Designing a minibinder against a DUF2442 domain-containing protein

The target is a DUF2442 domain-containing protein from Lentzea albidocapillata.

Target sequence: MTSAQETTNQPQQRRRIECKDALGRARTLEVFLNDEGRLCLSVPVGGSAQLDWFDVDVLSAYVDVLRRQMPGTGAW

Starting binder: SKRAEIAATIAEIISLLRNGPDEENMEATHRRIVRLIRRLVRLADEAGLEDDEEINAAFNEILDGLFPFHERLKERRRQ

The two are predicted to dock like this:
Amino acid sequence: MTSAQETTNQPQQRRRIECKDALGRARTLEVFLNDEGRLCLSVPVGGSAQLDWFDVDVLSAYVDVLRRQMPGTGAW
Amino acid sequence: SKRAEIAATIAEIISLLRNGPDEENMEATHRRIVRLIRRLVRLADEAGLEDDEEINAAFNEILDGLFPFHERLKERRRQ
Repeated sequence: MTSAQETTNQPQQRRRIECKDALGRARTLEVFLNDEGRLCLSVPVGGSAQLDWFDVDVLSAYVDVLRRQMPGTGAW
Repeated sequence: SKRAEIAATIAEIISLLRNGPDEENMEATHRRIVRLIRRLVRLADEAGLEDDEEINAAFNEILDGLFPFHERLKERRRQ
């Protein structure tokens, strides 16, 4: 009964960080790999995500883990 | 062995996420978890385990636990 997402639905690739936008409103920053294997940041409307240092640590962890799954190692 | 170090690192991260610290230690625990995740990524990369199913599942479990832990920390900081 537990996590059916692992077998039939999309993998849990979208990671979230609660943040503030430029107007100070509570929003979510999302981090994920798209179908082309590019790391994507879905920023709040207005284009700003304000993170404190604890948020930055979480973002760093998300990036470190997700980049292991990127195709074409060294593909810069 | 690299696999033994990896397994020990995963176990420590999961233990910290599950057992949760006293409220006074949440910040220190958060920082330790992040450092251990960085170590785990390095160990897995050095061992060439890019496509290992067990390691990938462990990373997903770790990130699944990290989000609610971080949200609890942010809630405490608002106090």

Every structure and binding outcome here is computed, and none is measured.

Q: The binder's second helix gets isoleucine in place of His30, which touches target Phe54, and aspartate in place of Val41, which rests against target Asp64, Val65 and Arg68. Its third helix gets glutamate in place of Asp64, which pairs with target Arg15. What follows?

A: A large predicted loss. The binder shifts: Ile30 meets target Asp57 and Val58, Asp41 pairs with target Arg67 and Arg68, and Glu64 has no steady partner. The new salt bridges apparently cannot make up for disturbed packing and lost contacts with the target's strand.

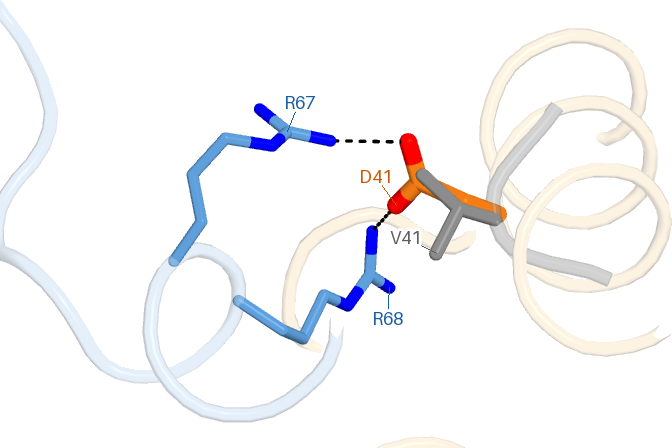
Aspartate (orange) in place of Val41 (gray), with target Arg67 and Arg68 (blue), the old binder overlaid on the new pose. In every panel, a dashed line is a polar contact in that particular model; the text counts only contacts that most of the models share.

Q: Binder loop residue Glu50 grazes target Arg68, while third-helix Phe67 lies on target Arg16 and Glu18. What about aspartate in place of Glu50 and glutamate in place of Phe67?

A: The modelled interaction gets stronger, making this the current lead. Asp50 forms a salt bridge with target Arg68, Glu67 stays against target Arg16, and binder Arg78 pairs with target Glu18. Better charge matching is a plausible reason.

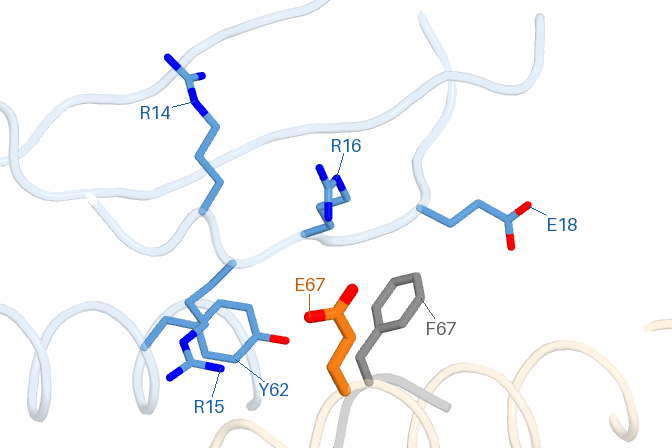
Glutamate in place of Phe67, with target Arg15, Arg16 and Glu18.

Q: Binder Glu27 and Leu73 touch target Phe54 from different helices. How do glutamine in place of Glu27 and isoleucine in place of Leu73 fare?

A: The step is predicted to be neutral and is not kept. Both positions loosen their hold, perhaps offset by new salt bridges from binder Arg31 and Arg77 to target Asp57 and Asp52.

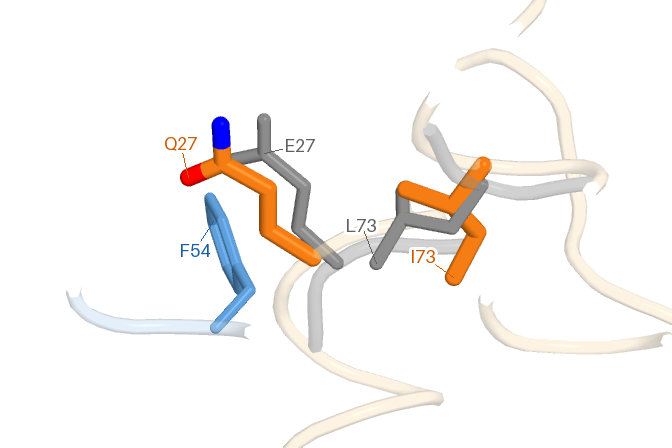
Glutamine in place of Glu27 and isoleucine in place of Leu73, with target Phe54.

Q: In the binder's third helix, Phe59 covers target Val65 and Arg68, while His70 touches target Phe54 and Val58 and hydrogen-bonds to target Asp55. What comes of leucine in place of Phe59 and asparagine in place of His70?

A: Together they are predicted to be harmful. Leu59 reaches only target Val65, and Asn70 bonds to target Tyr62 instead. Removing both rings probably thins the packing, though neither change is tested alone.

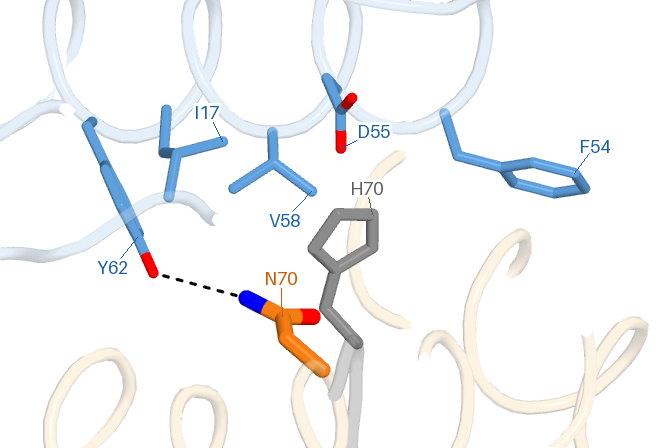
Asparagine in place of His70, with target Phe54, Asp55, Val58 and Tyr62.

Q: Suppose the second helix carries tyrosine in place of Glu27, which touches target Phe54, and tyrosine in place of Asp45, which pairs with target Arg68?

A: This is predicted to diminish binding sharply. Tyr27 still meets target Phe54, but Tyr45 lies against target Ala75. The missing salt bridge is the likeliest cost, since tyrosine offers arginine no opposite charge.

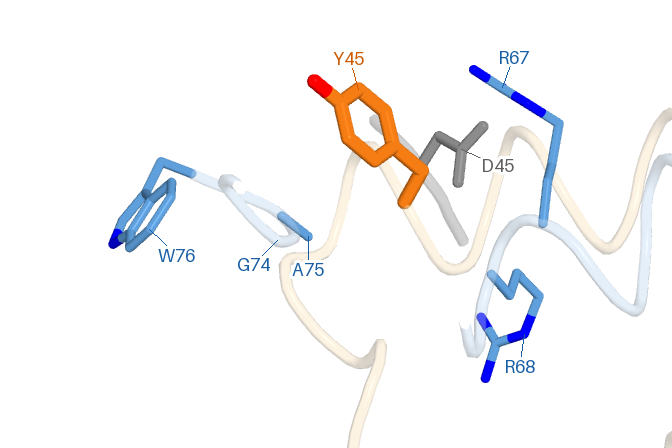
Tyrosine in place of Asp45, with target Arg68 and Ala75.

Q: Target Arg68 is brushed by binder Ala44, in the second helix, and paired with binder Asp50. What happens with tryptophan in place of Ala44 and glutamate in place of Asp50?

A: The modelled interaction gets weaker. Trp44 leans on the arginine and binder Asp51 pairs with it, but Glu50 lets go and binder Leu49 loses its backbone hydrogen bond. The larger side chains may upset the loop's fit.

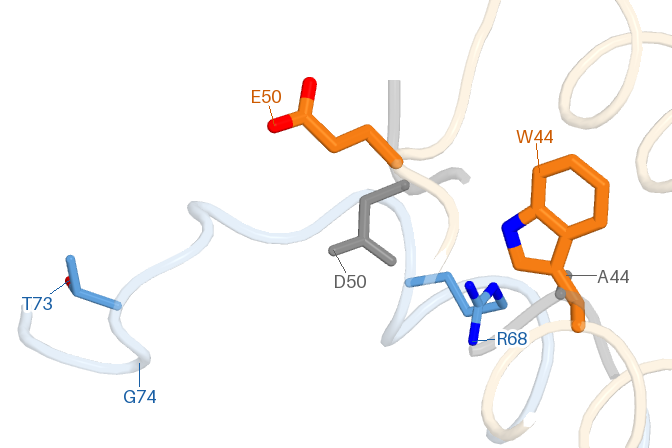
Tryptophan in place of Ala44 and glutamate in place of Asp50, with target Arg68.

Q: Along the binder's third helix, Asp64 bonds to target Gln13 and Arg15, Glu67 touches target Arg16, and Leu73 touches target Phe54. What of glycine in place of Asp64, glutamine in place of Glu67 and phenylalanine in place of Leu73?

A: A predicted gain, and all three join the current lead. Gly64 scarcely reaches target Arg15, but Gln67 hydrogen-bonds to the backbone of target Arg16, and Phe73 meets target Phe54. An amide suited to exposed backbone, plus aromatic packing, may outweigh the lost salt bridge.

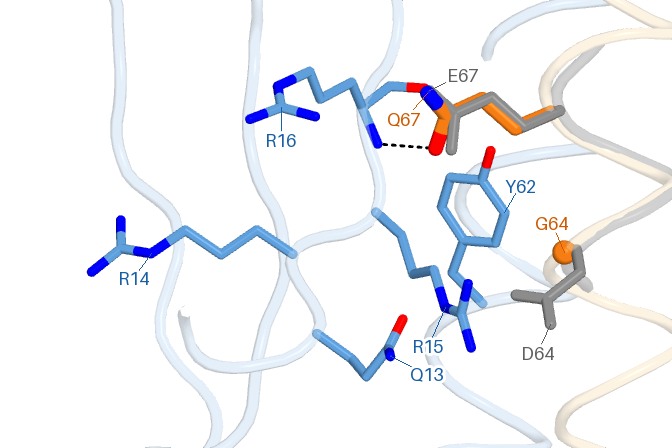
Glutamine in place of Glu67 and glycine in place of Asp64, with target Gln13, Arg15 and Arg16.

Q: What about asparagine in place of Asp50, the loop's partner for target Arg68, together with asparagine in place of His70, which contacts target Phe54, Asp55 and Val58?

A: The pair is predicted to be beneficial and is carried forward. Asn50 hydrogen-bonds to target Arg68, while Asn70 keeps the bond to target Asp55 and the contact with target Val58. Asn70 managed neither alongside Leu59, so its fit seems to depend on its surroundings. The contacts do not clearly explain the gain.

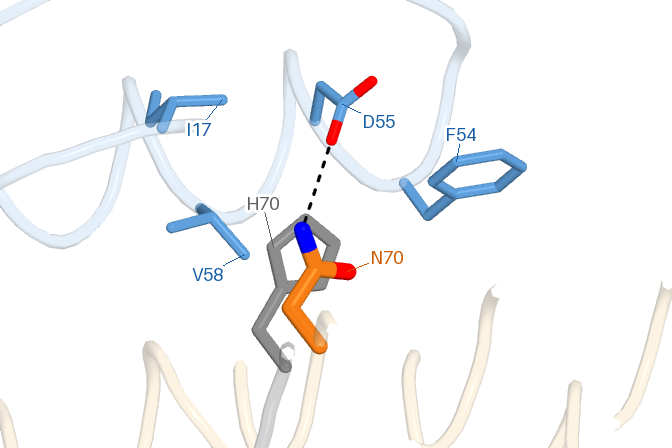
Asparagine in place of His70, with target Phe54, Asp55 and Val58.

Q: Binder Arg31 rests on target Trp53, Asn50 bonds to target Arg68, and Glu71 touches target Glu18. How do phenylalanine in place of Arg31, glutamate in place of Asn50 and lysine in place of Glu71 fare?

A: They are predicted to be strongly deleterious. Lys71 gains a salt bridge with target Glu18, but Phe31 finds no lasting contact and Glu50 only skims target Arg68. Those losses may dominate.

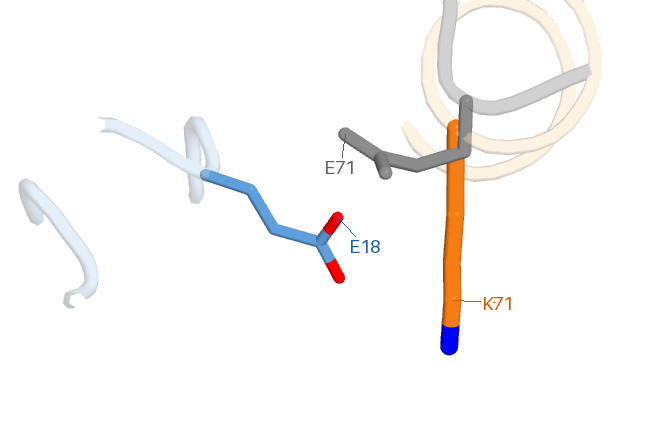
Lysine in place of Glu71, with target Glu18.

Q: On the binder's third helix, Phe59 covers target Val65 and Arg68, Leu66 meets target Val58, and Glu71 meets target Glu18. What follows from arginine in place of Phe59, methionine in place of Leu66 and lysine in place of Glu71?

A: The modelled interaction gets much weaker. Met66 adds target Tyr62 and Lys71 stays by target Glu18, but both Arg59 and the backbone of binder Leu49 lose their hold on target Arg68. A positive charge beside that arginine is plausibly unwelcome.

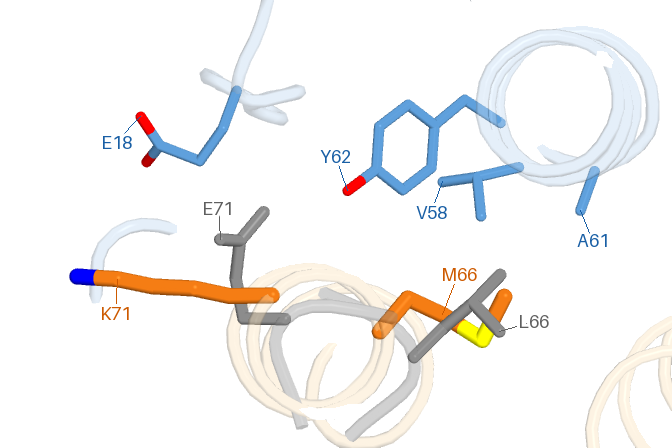
Methionine in place of Leu66 and lysine in place of Glu71, with target Glu18, Val58 and Tyr62.

Q: Binder Lys74 pairs with target Asp55 and bonds to the backbone of target Glu18; like binder Arg77, it also touches target Phe54. What about aspartate in place of Lys74 and glutamate in place of Arg77?

A: The predicted loss is large. Both still touch target Phe54, but Asp74 gives up lysine's bonds and sits near target Glu18 and Asp55, whose negative charges probably repel it.

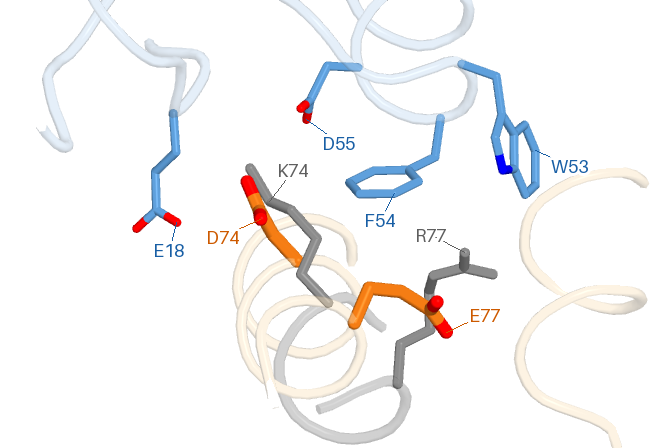
Aspartate in place of Lys74 and glutamate in place of Arg77, with target Glu18, Phe54 and Asp55.

Q: Suppose the third helix has aspartate in place of Ile55, which grazes target Arg68, and tryptophan in place of Gln67, which lies on target Arg16?

A: This is predicted to be very harmful. No reliable bound arrangement emerges, so contacts cannot explain it. A charge at a hydrophobic position might unsettle the binder's fold, or tryptophan might crowd the target's strand.

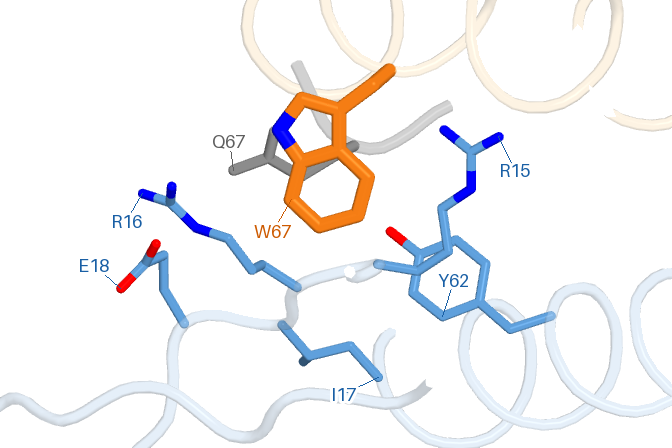
Tryptophan in place of Gln67, overlaid on the earlier pose, with target Arg16, Ile17 and Glu18.

Q: Binder Leu63 nestles among target Arg15, Tyr62 and Val65, while Phe73 touches target Trp53 and Phe54. What comes of tryptophan in place of both Leu63 and Phe73?

A: A steep predicted loss, with the binder's placement left uncertain. The space around position 63 may be too tight for tryptophan, but either change could be responsible.

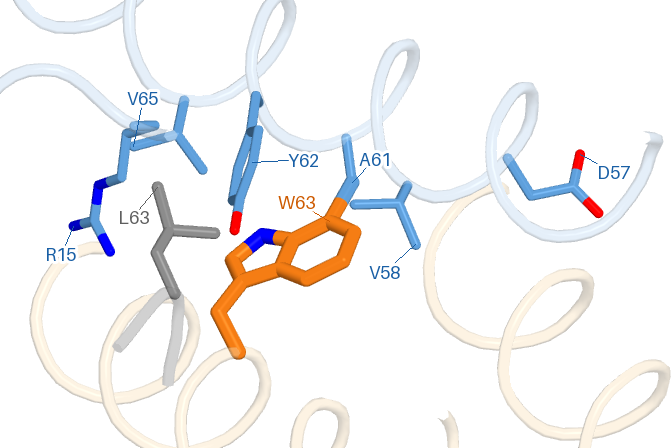
Tryptophan in place of Leu63, with target Arg15, Tyr62 and Val65.

Q: Binder Gln67 touches target Arg16, and Asn70 engages target Asp55 and Val58. How about phenylalanine in place of Gln67 and tyrosine in place of Asn70?

A: The step is predicted to diminish binding greatly. Phe67 spreads over target Arg16, Ile17 and Glu18, but Tyr70 retains only target Val58, and binder Lys74 loses its bond to the target backbone. Bulky rings appear to displace useful polar contacts.

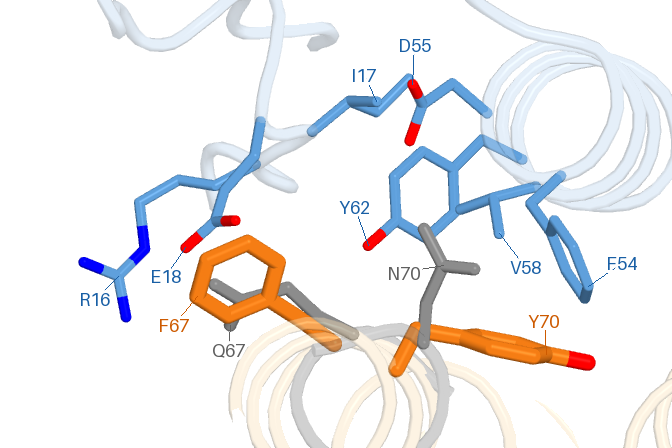
Tyrosine in place of Asn70 and phenylalanine in place of Gln67, with target Arg16, Glu18, Asp55 and Val58.

Q: The backbone of binder Leu49 bonds to target Arg68, while Lys74 links target Glu18, Phe54 and Asp55. What happens with tryptophan in place of both Leu49 and Lys74?

A: The modelled interaction gets far weaker. Trp49 keeps the backbone bond, and Trp74 keeps lysine's neighbours and adds target Lys20. However, its link to target Asp55 is only a hydrogen bond, suggesting that extra surface cannot replace the charge.

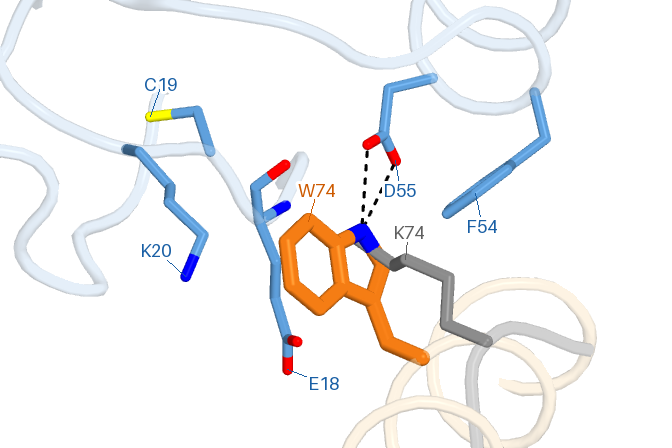
Tryptophan in place of Lys74, with target Glu18, Lys20, Phe54 and Asp55.

Q: What of arginine in place of Leu49, whose backbone holds target Arg68, and methionine in place of Arg77, which leans on target Phe54?

A: These changes are predicted to be harmless, and the current lead stays. Arg49 preserves the backbone bond, which needs no particular side chain. Met77 has no steady partner, so that position's contact seems dispensable.

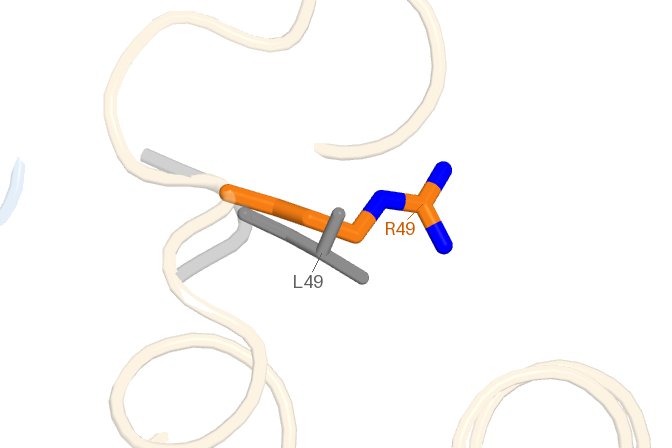
Arginine in place of Leu49, with no target residue near enough to draw.

Q: Binder Asn50 bonds to target Arg68, and Glu71 touches target Glu18. How do histidine in place of Asn50 and arginine in place of Glu71 fare?

A: The predicted effect is neutral, and neither is kept. Arg71 forms a salt bridge with target Glu18, while His50 hardly reaches target Arg68. The two effects may cancel.

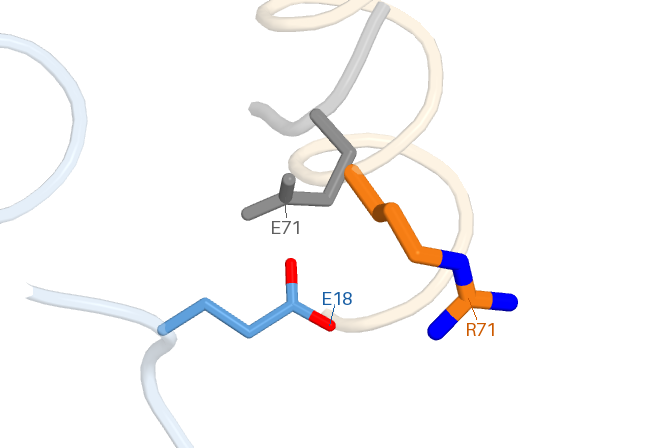
Arginine in place of Glu71, with target Glu18.

The best design overall comes from the eighth step and is predicted to bind far better than the start. It carries Asn50, Gly64, Gln67, Asn70 and Phe73.

Final binder: SKRAEIAATIAEIISLLRNGPDEENMEATHRRIVRLIRRLVRLADEAGLNDDEEINAAFNEILGGLQPFNERFKERRRQ

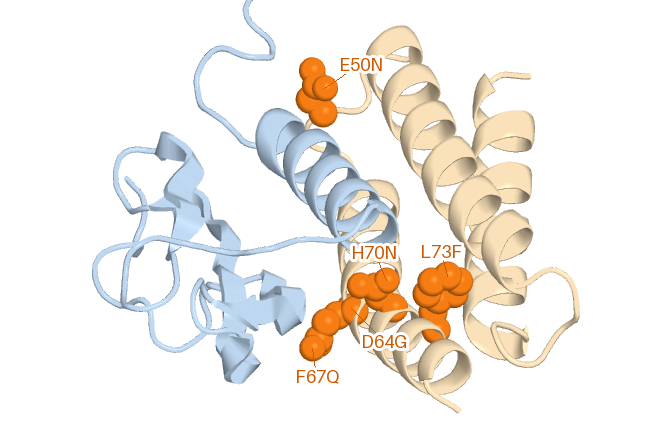
The final complex, with the target pale blue, the binder pale orange, and side chains that differ from the start as orange spheres.

What does this target want? Since the changes come in groups, each position's preference is an inference. Along the target's helix, the predictions favor hydrophobic packing from binder Val34, Ile37, Val41, Phe59, Leu63 and Leu66, with binder Arg31 against target Trp53 and aromatic Phe73 against target Trp53 and Phe54. Around target Arg68, they favor an acid at binder position 45, an undisturbed backbone at 49 and a short polar side chain at 50. Toward the target's strand and its acidic Glu18 and Asp55, they favor amides at binder positions 67 and 70 and a positive charge at 74.

The predictions disfavor designs that put charges at hydrophobic binder positions 41, 55 or 59, an acid at 74, or bulky aromatics at 45, 63, 67, 70 or 74. Binder positions 49 and 77 look more tolerant. An added salt bridge or a broader contact is no assurance of a predicted gain when existing packing and polar bonds are given up for it.